User: The target is a DUF2057 domain-containing protein from Ferrimonas: MKARYWPLMALFCPLAMAGELHLPEGFYATAVNGQAVSPHQNRLNLGSGRQVVTLRYANPYLFHKEFHEVLVSAPLYLVFDASNQHYRISATLPTELEAARRFARDPEFSLTSQQQPIPYQTYRYNQAVNALLSR

The starting design is an antibody Fv: VH: EVQLVESGGGLVQPGRSLRLSCTASGFTKIPIGEDWVRQAPGKGLEWVAEITHKQFGGHTEYAESVKGRFTISRDDSKSIVYLQMNSLRTEDTALYYCTREEFDVRERHLYAGFDVWGKGTTVTVSS VL: DIQMTQSPSSVSASVGDRVTITCRASQSIEKRLNWYQQKPGKAPKLLIYKGSTLHSGVPSRFSGSGSGTDFTLTISSLQPEDFASYFCQQIYSTPFTFGGGTKVEME

Structure prediction before any mutation:
């Protein structure tokens, strides 16, 4: 059953048809499936099946010309099932300090592909650990 | 006043090591990260390495030309970034700049602008 | 790695001239491109980020345009202080590569 050209068949090697996740301004990833990624990347390569993306929200803003506050959320562990589609996170970002603080505690976003909603879960670190341990 | 100050450059023989330091002062916010950029005499700019702040993952990356030989690290308690340079080669001869990845606070979004640079520290690798 | 091809490598120009410098990326970098000015003996100075946004304190005679793979820095009316080297840099993904530079010299 093994192909005769197995070691030399680049076209016969499984080409992982990986999905892609696009992040909006204000969101960044630090890991995909436990592998560190640069926070500068707004387009992330995904594998197939269950994906775990470590997200954070950051909203630098001015509330005084001479001072700034950078508001950074705790890590969020985004979990969803992916295929070789293009996925997009979208969010309406707050423009006022108190709203931004509320948003950072529980960032609100949608996950879509081809403009259709995609089921997902989000966990904080302790929630993710507890969920894994209780299985 | 926001400042980055590099130190630790010098003249060394090929195969030896140096450690560069970059001390940050005057900053009132957490940066995205710091980078090393080098410029050989009379040549262009070459990005060398990145380290991001812990809140941005503490991610490190290296140019292929230095991977495996150079290590970037941070001591957050001292606001110092290091570049450990091992197995130095003559082609590593350059002025080494430290720079910061800053937010664009006016535009309210994540942006890696290299808008703060040190004056650089010179590394000369020759026999 | 994303290669940045910058042209021309040098330009001879006079005060008042319009100068155009181009930078091409080997793949789309969206608008994640910075432009820097560097004078001899000095660190680079950020001029433009996100392809077209002027950094604070940069004169309006500097402008940037483009997205995807092709980018342009324009100096609309060259001033004596603008004789310098100019570099583009992509910040789309590491390594954050620079273009080869363009030296703008007095004719």
């Amino acid at each position: 059953m093994k192909a005769r050209y197995w070691p030399l068949m680049a076209l016969f090697c499984p080409l992982a048809m990986a999905g892609e996740l696009h992040l909006p301004e204000g969101f960044y990833a630090t890991a995909v499936n436990g592998q560190a990624v640069s926070p500068h990347q707004n387009r992330l390569n995904l594998g197939s099946g269950r994906q775990v993306v470590t997200l954070r929200y950051a909203n630098p803003y001015l509330f005084h010309k001479e001072f700034h506050e950078v508001l950074v959320s705790a890590p969020l562990y985004l979990v969803f099932d992916a295929s070789n589609q293009h996925y997009r996170i979208s969010a309406t970002l707050p423009t006022e300090l108190e709203a931004a603080r509320r948003f950072a505690r529980d960032p609100e976003f949608s996950l879509t592909s081809q403009q259709q909603p995609i089921p997902y879960q989000t966990y904080r670190y302790n929630q993710a650990v507890n969920a894994l341990l209780s299985r | 006043e926001v400042q980055l100050v590099e130190s630790g450059g010098g003249l060394v023989q090929p195969g030896r090591s140096l450690r560069l330091s970059c001390t940050a002062s005057g900053f009132t916010k957490i940066p995205i990260g710091e980078d090393w950029v080098r410029q050989a005499p009379g040549k262009g700019l070459e990005w060398v390495a990145e380290i991001t702040h812990k809140q941005f993952g503490g991610h490190t990356e290296y140019a292929e030309s230095v991977k495996g030989r150079f290590t970037i690290s941070r001591d957050d308690s001292k606001s110092i970034v290091y570049l450990q340079m091992n197995s130095l080669r003559t082609e590593d001869t350059a002025l080494y700049y430290c720079t910061r990845e800053e937010f664009d606070v006016r535009e309210r979004h994540l942006y890696a602008g290299f808008d703060v640079w040190g004056k650089g520290t010179t590394v000369t690798v020759s026999s | 790695d994303i290669q940045m091809t910058q042209s021309p490598s040098s330009v001879s120009a006079s005060v008042g001239d319009r100068v155009t410098i181009t930078c091409r990326a080997s793949q789309s970098i969206e608008k994640r491109l910075n432009w820097y000015q560097q004078k001899p003996g000095k660190a680079p100075k950020l001029l433009i980020y996100k392809g077209s946004t002027l950094h604070s304190g940069v004169p309006s005679r500097f402008s940037g345009s483009g997205s995807g793979t092709d980018f342009t820095l324009t100096i609309s009316s060259l001033q004596p202080e603008d004789f310098a080297s100019y570099f583009c840099q992509q910040i789309y993904s590491t390594p954050f590569t620079f273009g080869g530079g363009t030296k703008v010299e007095m004719e």

How does it sit on the target?

Model: All structures and outcomes here are computed, and none comes from a binding measurement. H: and L: mark the antibody's heavy and light chains, each numbered sequentially, while unprefixed residues belong to the target.

Both chains meet a target loop around His40. H:Glu50 and H:Glu101 hydrogen-bond to this histidine, L:Phe96 rests against it, and L:Arg32 bonds to its backbone. Nearby, L:Glu30 forms a hydrogen bond with Asn42 and a salt bridge with Arg43. CDR-H2 covers Tyr28 and the stretch from Ala36 to Pro39, while H:Phe103 in CDR-H3 lies against Ala58, Pro60 and Val70.

Each trial is compared with the parent sequence, meaning the best design up to that point.

User: What does H:E101S do in CDR-H3?

Model: Predicted affinity decreases. The glutamate hydrogen-bonds to target His40, whereas the serine cannot be placed reliably. A short, neutral side chain may be unable to keep that bond, though this is only an inference. Glutamate stays.

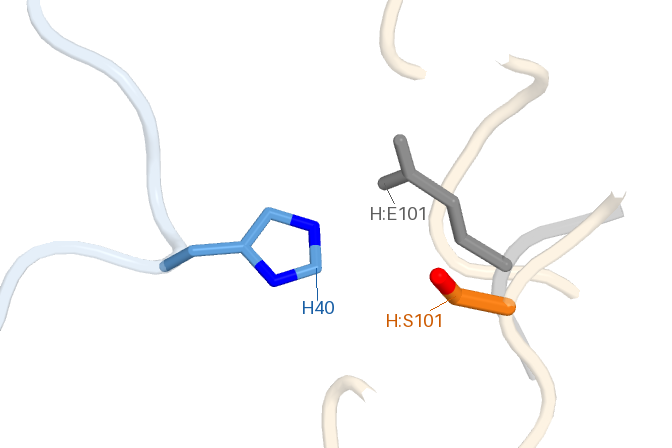
H:E101S beside target His40, with the old side chain in gray, the new one in orange and the target in blue. These views use one predicted model apiece and draw its polar contacts as dashes; a bond that most other predictions lack is treated as absent in the text.

User: And H:F56L in CDR-H2?

Model: Predicted binding is about the same, so the change is not kept. Phenylalanine touches target Tyr28 and Pro39, while leucine touches only Tyr28. Elsewhere, H:Ile30 gains contact with Val70. An aromatic ring seems dispensable here when another hydrophobic group takes its place.

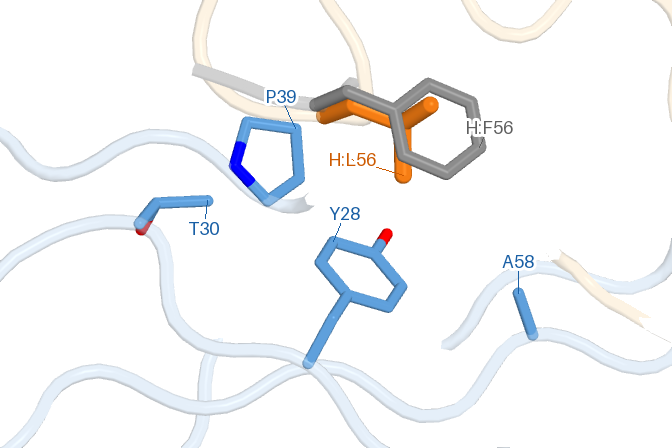
H:F56L with target Tyr28, Thr30, Pro39 and Ala58.

User: What about L:S93T in CDR-L3?

Model: Predicted affinity is essentially unchanged. Serine only grazes target Gln41, and threonine forms a hydrogen bond to it. A new bond need not bring a net gain, since polar groups give up bonds with water to make it. The parent sequence keeps serine.

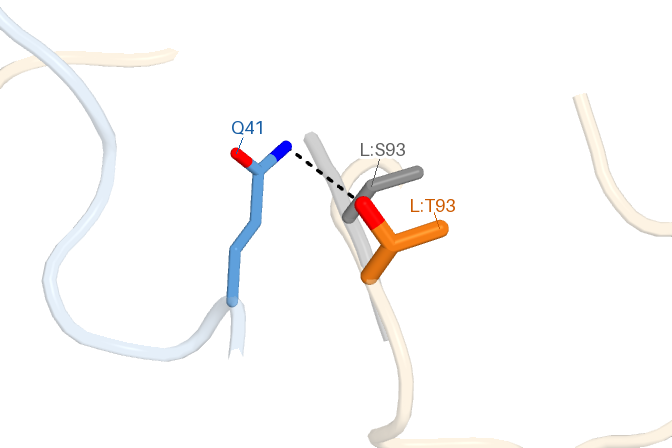
L:S93T beside target Gln41.

User: How does L:R32Y fare in CDR-L1?

Model: It is a poorer predicted binder and is set aside. Arginine hydrogen-bonds to the backbone of target His40 and leans on Asn42, but the tyrosine's position is uncertain. A rigid ring may be a poor substitute for a long, flexible donor reaching toward the backbone.

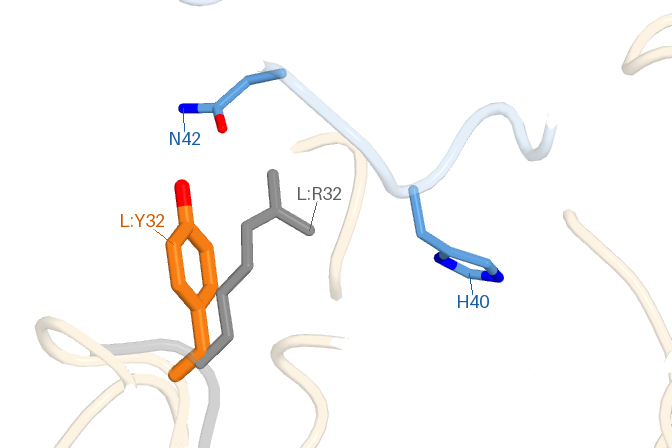
L:R32Y with target His40 and Asn42.

User: What happens with H:K29G in CDR-H1?

Model: This variant is predicted to bind more tightly and becomes the parent sequence. Lysine lies against target His68, whereas glycine makes no lasting contact. Meanwhile, H:His59 picks up Pro39. Removing the lysine may relieve an awkward fit or let the loop settle differently, but the contacts do not establish why it helps.

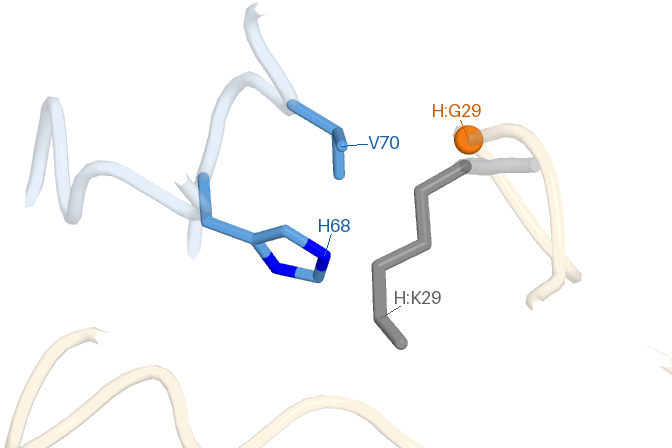
H:K29G with target His68 and Val70.

User: What does L:R32L do?

Model: Predicted affinity decreases sharply, so arginine stays. Its hydrogen bond to the backbone of target His40 is one that a leucine side chain cannot make, and the leucine has no dependable placement. Together with the tyrosine result, this suggests that the site favors arginine's combination of reach, charge and hydrogen bonding.

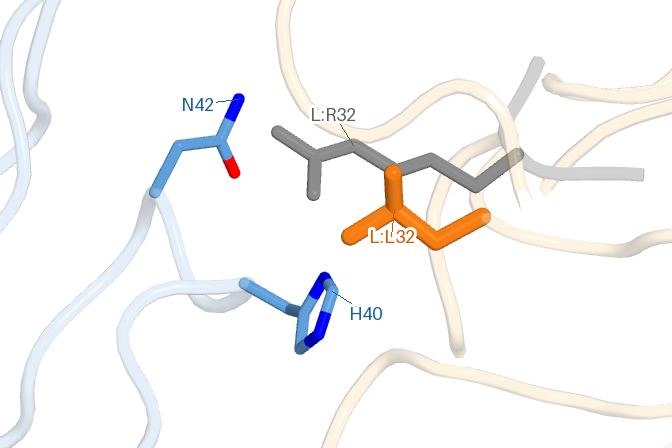
L:R32L with target His40 and Asn42.

User: How about H:F56Y?

Model: It is predicted to bind more weakly and is dropped. In the current parent sequence, phenylalanine contacts target Tyr28, Pro39 and Ala58. Tyrosine keeps Tyr28 and Pro39 but loses Ala58, and H:His59 comes away from Pro39. Its added hydroxyl may be poorly accommodated in this largely nonpolar patch.

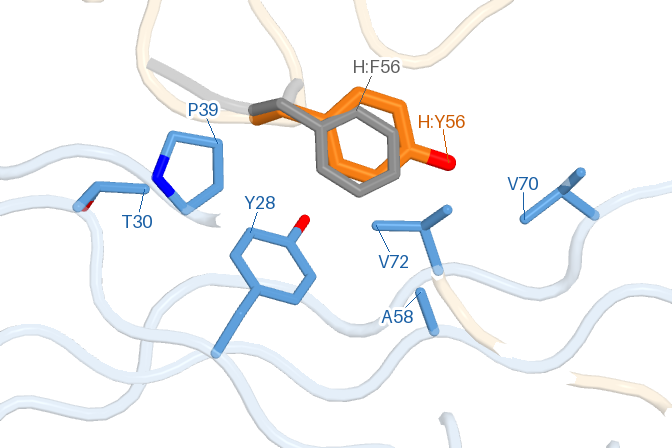
H:F56Y among target residues including Tyr28, Pro39 and Ala58.

User: What comes of H:G57N, next door in CDR-H2?

Model: It is a far poorer predicted binder, and glycine is retained. The glycine just brushes target Thr30, while the asparagine cannot be positioned with confidence. There may be little room for a side chain, or the loop may need a backbone shape that glycine adopts most easily.

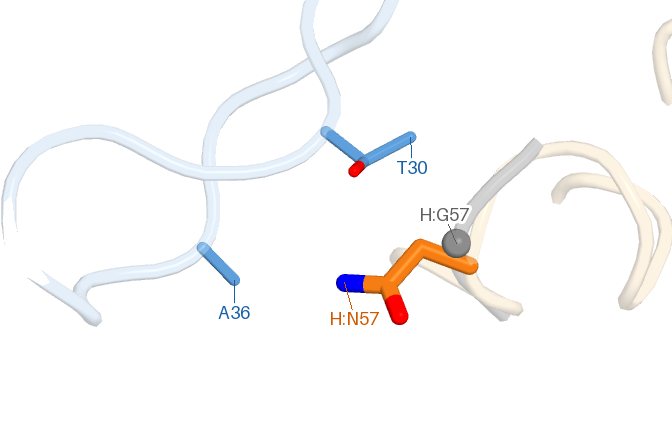
H:G57N with target Thr30 and Ala36.

User: And H:G57A at the same position?

Model: Predicted affinity decreases, though less than with asparagine. Alanine sits against target Thr30, which glycine hardly reaches, yet the closer contact brings no benefit. That even a methyl group is costly fits either crowding or a backbone preference. Glycine stays.

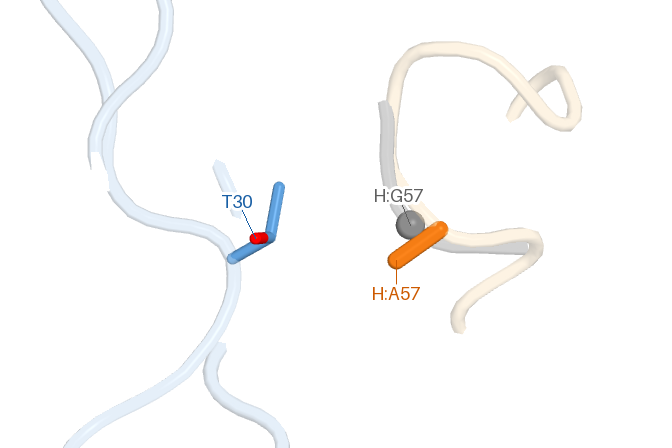
H:G57A beside target Thr30.

User: What is the effect of H:D104I in CDR-H3?

Model: Predicted binding is about level, and the change is not carried forward. Aspartate has only a glancing contact with target Pro60, and isoleucine has no consistent partner. H:His59 also loses Pro39. Tolerance of such different side chains suggests that this position contributes little directly.

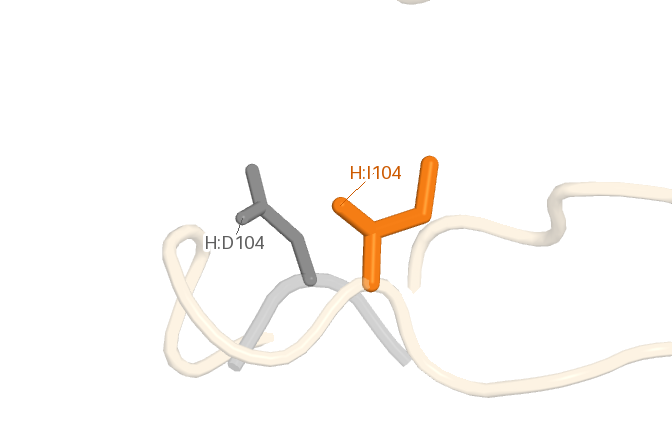
H:D104I, with no target residue close enough to be drawn.

User: How does H:Y111F do in that loop?

Model: Predicted affinity increases, and the change joins H:K29G in the parent sequence. Tyrosine rests against target His40 and hydrogen-bonds to the backbone of Pro39. Phenylalanine keeps the His40 contact without that bond. The ring appears to be the useful part, and the hydroxyl may cost more to bury than its bond repays.

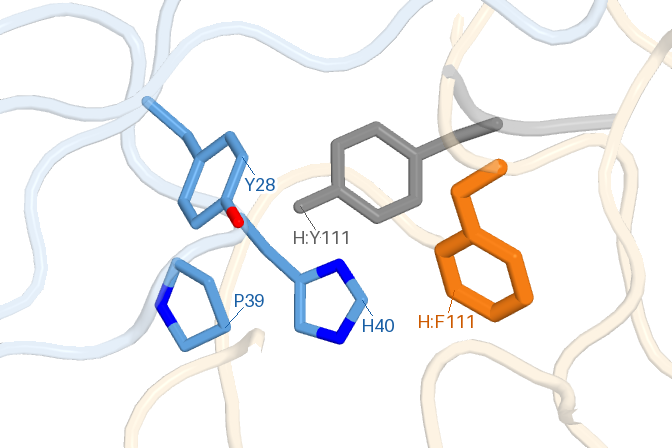
H:Y111F with target Tyr28, Pro39 and His40.

User: What about H:E101D?

Model: It makes no appreciable difference to predicted affinity. Aspartate is shorter than glutamate but still hydrogen-bonds to target His40, so either carboxylate seems able to serve. The parent sequence keeps glutamate.

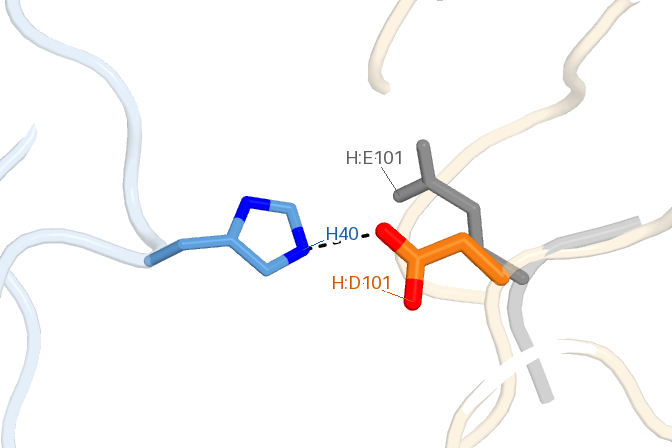
H:E101D beside target His40.

User: What does H:R108S do in CDR-H3?

Model: The variant is predicted to bind more weakly, so arginine remains. Arginine lies along target Tyr61, whereas serine hydrogen-bonds to Asn59 instead, and H:Leu110 loses contact with Ala58. The small polar group probably cannot replace the surface that a long side chain offers to an aromatic residue.

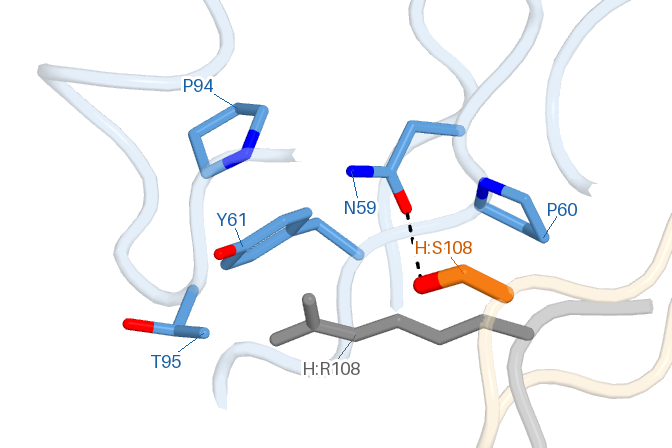
H:R108S with target residues including Asn59, Pro60 and Tyr61.

User: How does H:F56M fare?

Model: It is a better predicted binder and becomes the parent sequence. Methionine keeps phenylalanine's contacts with target Tyr28 and Pro39 but gives up Ala58, which H:Phe103 now touches. H:Ile30 gains Val70 and H:Arg108 gains a hydrogen bond to Asn59, while H:Gln55 loses its backbone hydrogen bond with Arg56.

Tyrosine at this position has the same direct partners with the opposite outcome, so those partners alone do not explain the gain. A flexible, nonpolar side chain may let the surrounding loops fit better.

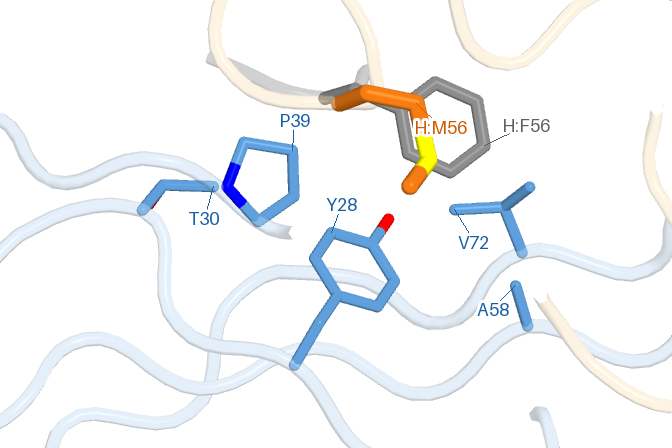
H:F56M among target residues including Tyr28, Pro39 and Ala58.

User: And H:I30G in CDR-H1?

Model: Predicted affinity decreases, and isoleucine stays. It nestles against target Val70, while glycine only skims His68 and Val70. H:Thr28 also loses Phe67, and H:Arg108 loses its bond to Asn59, although H:Glu101 gains packing against His40. The isoleucine likely supplies hydrophobic contact and helps hold its loop against the target strand.

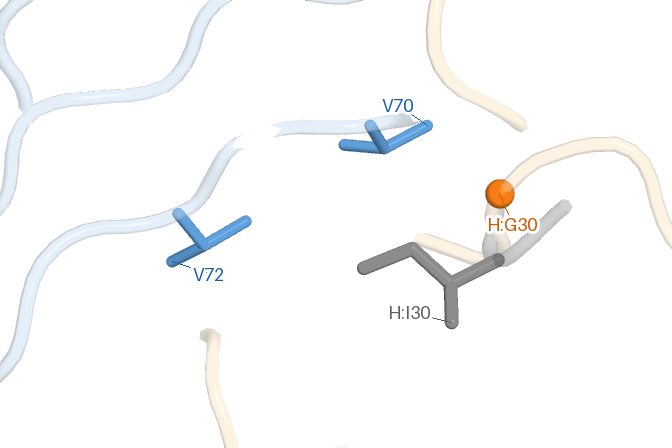
H:I30G with target Val70 and Val72.

User: What happens with H:E101I?

Model: It is predicted to bind far more weakly and is not kept. Isoleucine touches target His40 but lacks glutamate's hydrogen bond to it. H:Glu50 gains packing against that histidine, and H:Ile30 loses Val70. With aspartate tolerated and serine unfavorable, the likely requirement is a carboxylate that can bond to His40.

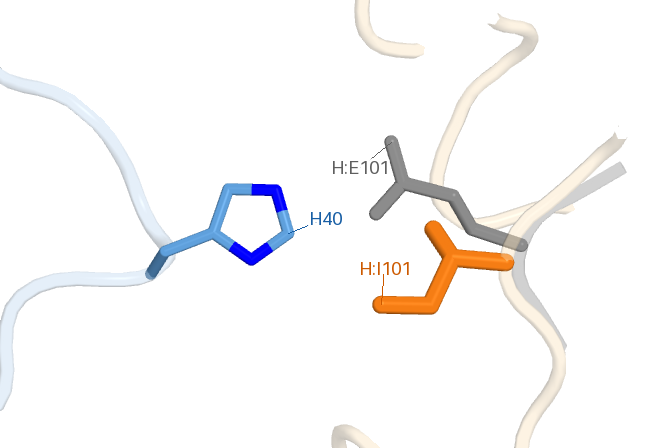
H:E101I beside target His40.

User: Which design is best overall?

Model: It is the one carrying H:K29G + H:F56M + H:Y111F: VH: EVQLVESGGGLVQPGRSLRLSCTASGFTGIPIGEDWVRQAPGKGLEWVAEITHKQMGGHTEYAESVKGRFTISRDDSKSIVYLQMNSLRTEDTALYYCTREEFDVRERHLFAGFDVWGKGTTVTVSS VL: DIQMTQSPSSVSASVGDRVTITCRASQSIEKRLNWYQQKPGKAPKLLIYKGSTLHSGVPSRFSGSGSGTDFTLTISSLQPEDFASYFCQQIYSTPFTFGGGTKVEME

It is a far better predicted binder than the starting design, though confidence in its modelled interface is only moderate.

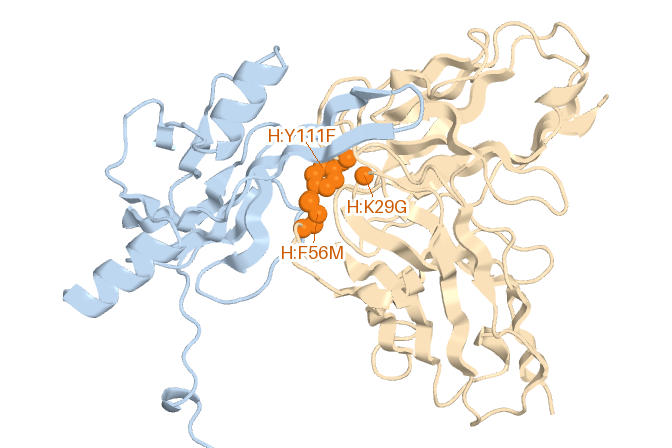
The whole final complex, with the target in pale blue, the binder in pale orange and the side chains that differ from the start as orange spheres.

User: What does this target want from a binder?

Model: The predictions favor specific polar partners around target His40: an acidic side chain at H:101, and arginine at L:32 to reach the backbone. Beside them, phenylalanine is preferred to tyrosine at H:111. H:Glu50, L:Phe96 and L:Glu30 also engage this region, although no trial tests them.

Across the neighboring surface, they favor mostly nonpolar contact, with methionine at H:56 against Tyr28 and Pro39, and isoleucine at H:30 against Val70. The long arginine at H:108 suits Tyr61 and Asn59. Glycine is preferred to the alternatives tried at H:29 and H:57, while the changes at H:104 and L:93 make little difference.

For predicted affinity, avoid removing the carboxylate at H:101, replacing L:Arg32 with a ring or a hydrophobic group, adding a side chain at H:57, placing tyrosine at H:56, or trimming H:Ile30 or H:Arg108 to a small residue. An extra contact or hydrogen bond is not enough by itself, as the predictions favor side chains whose size and polarity suit their surroundings.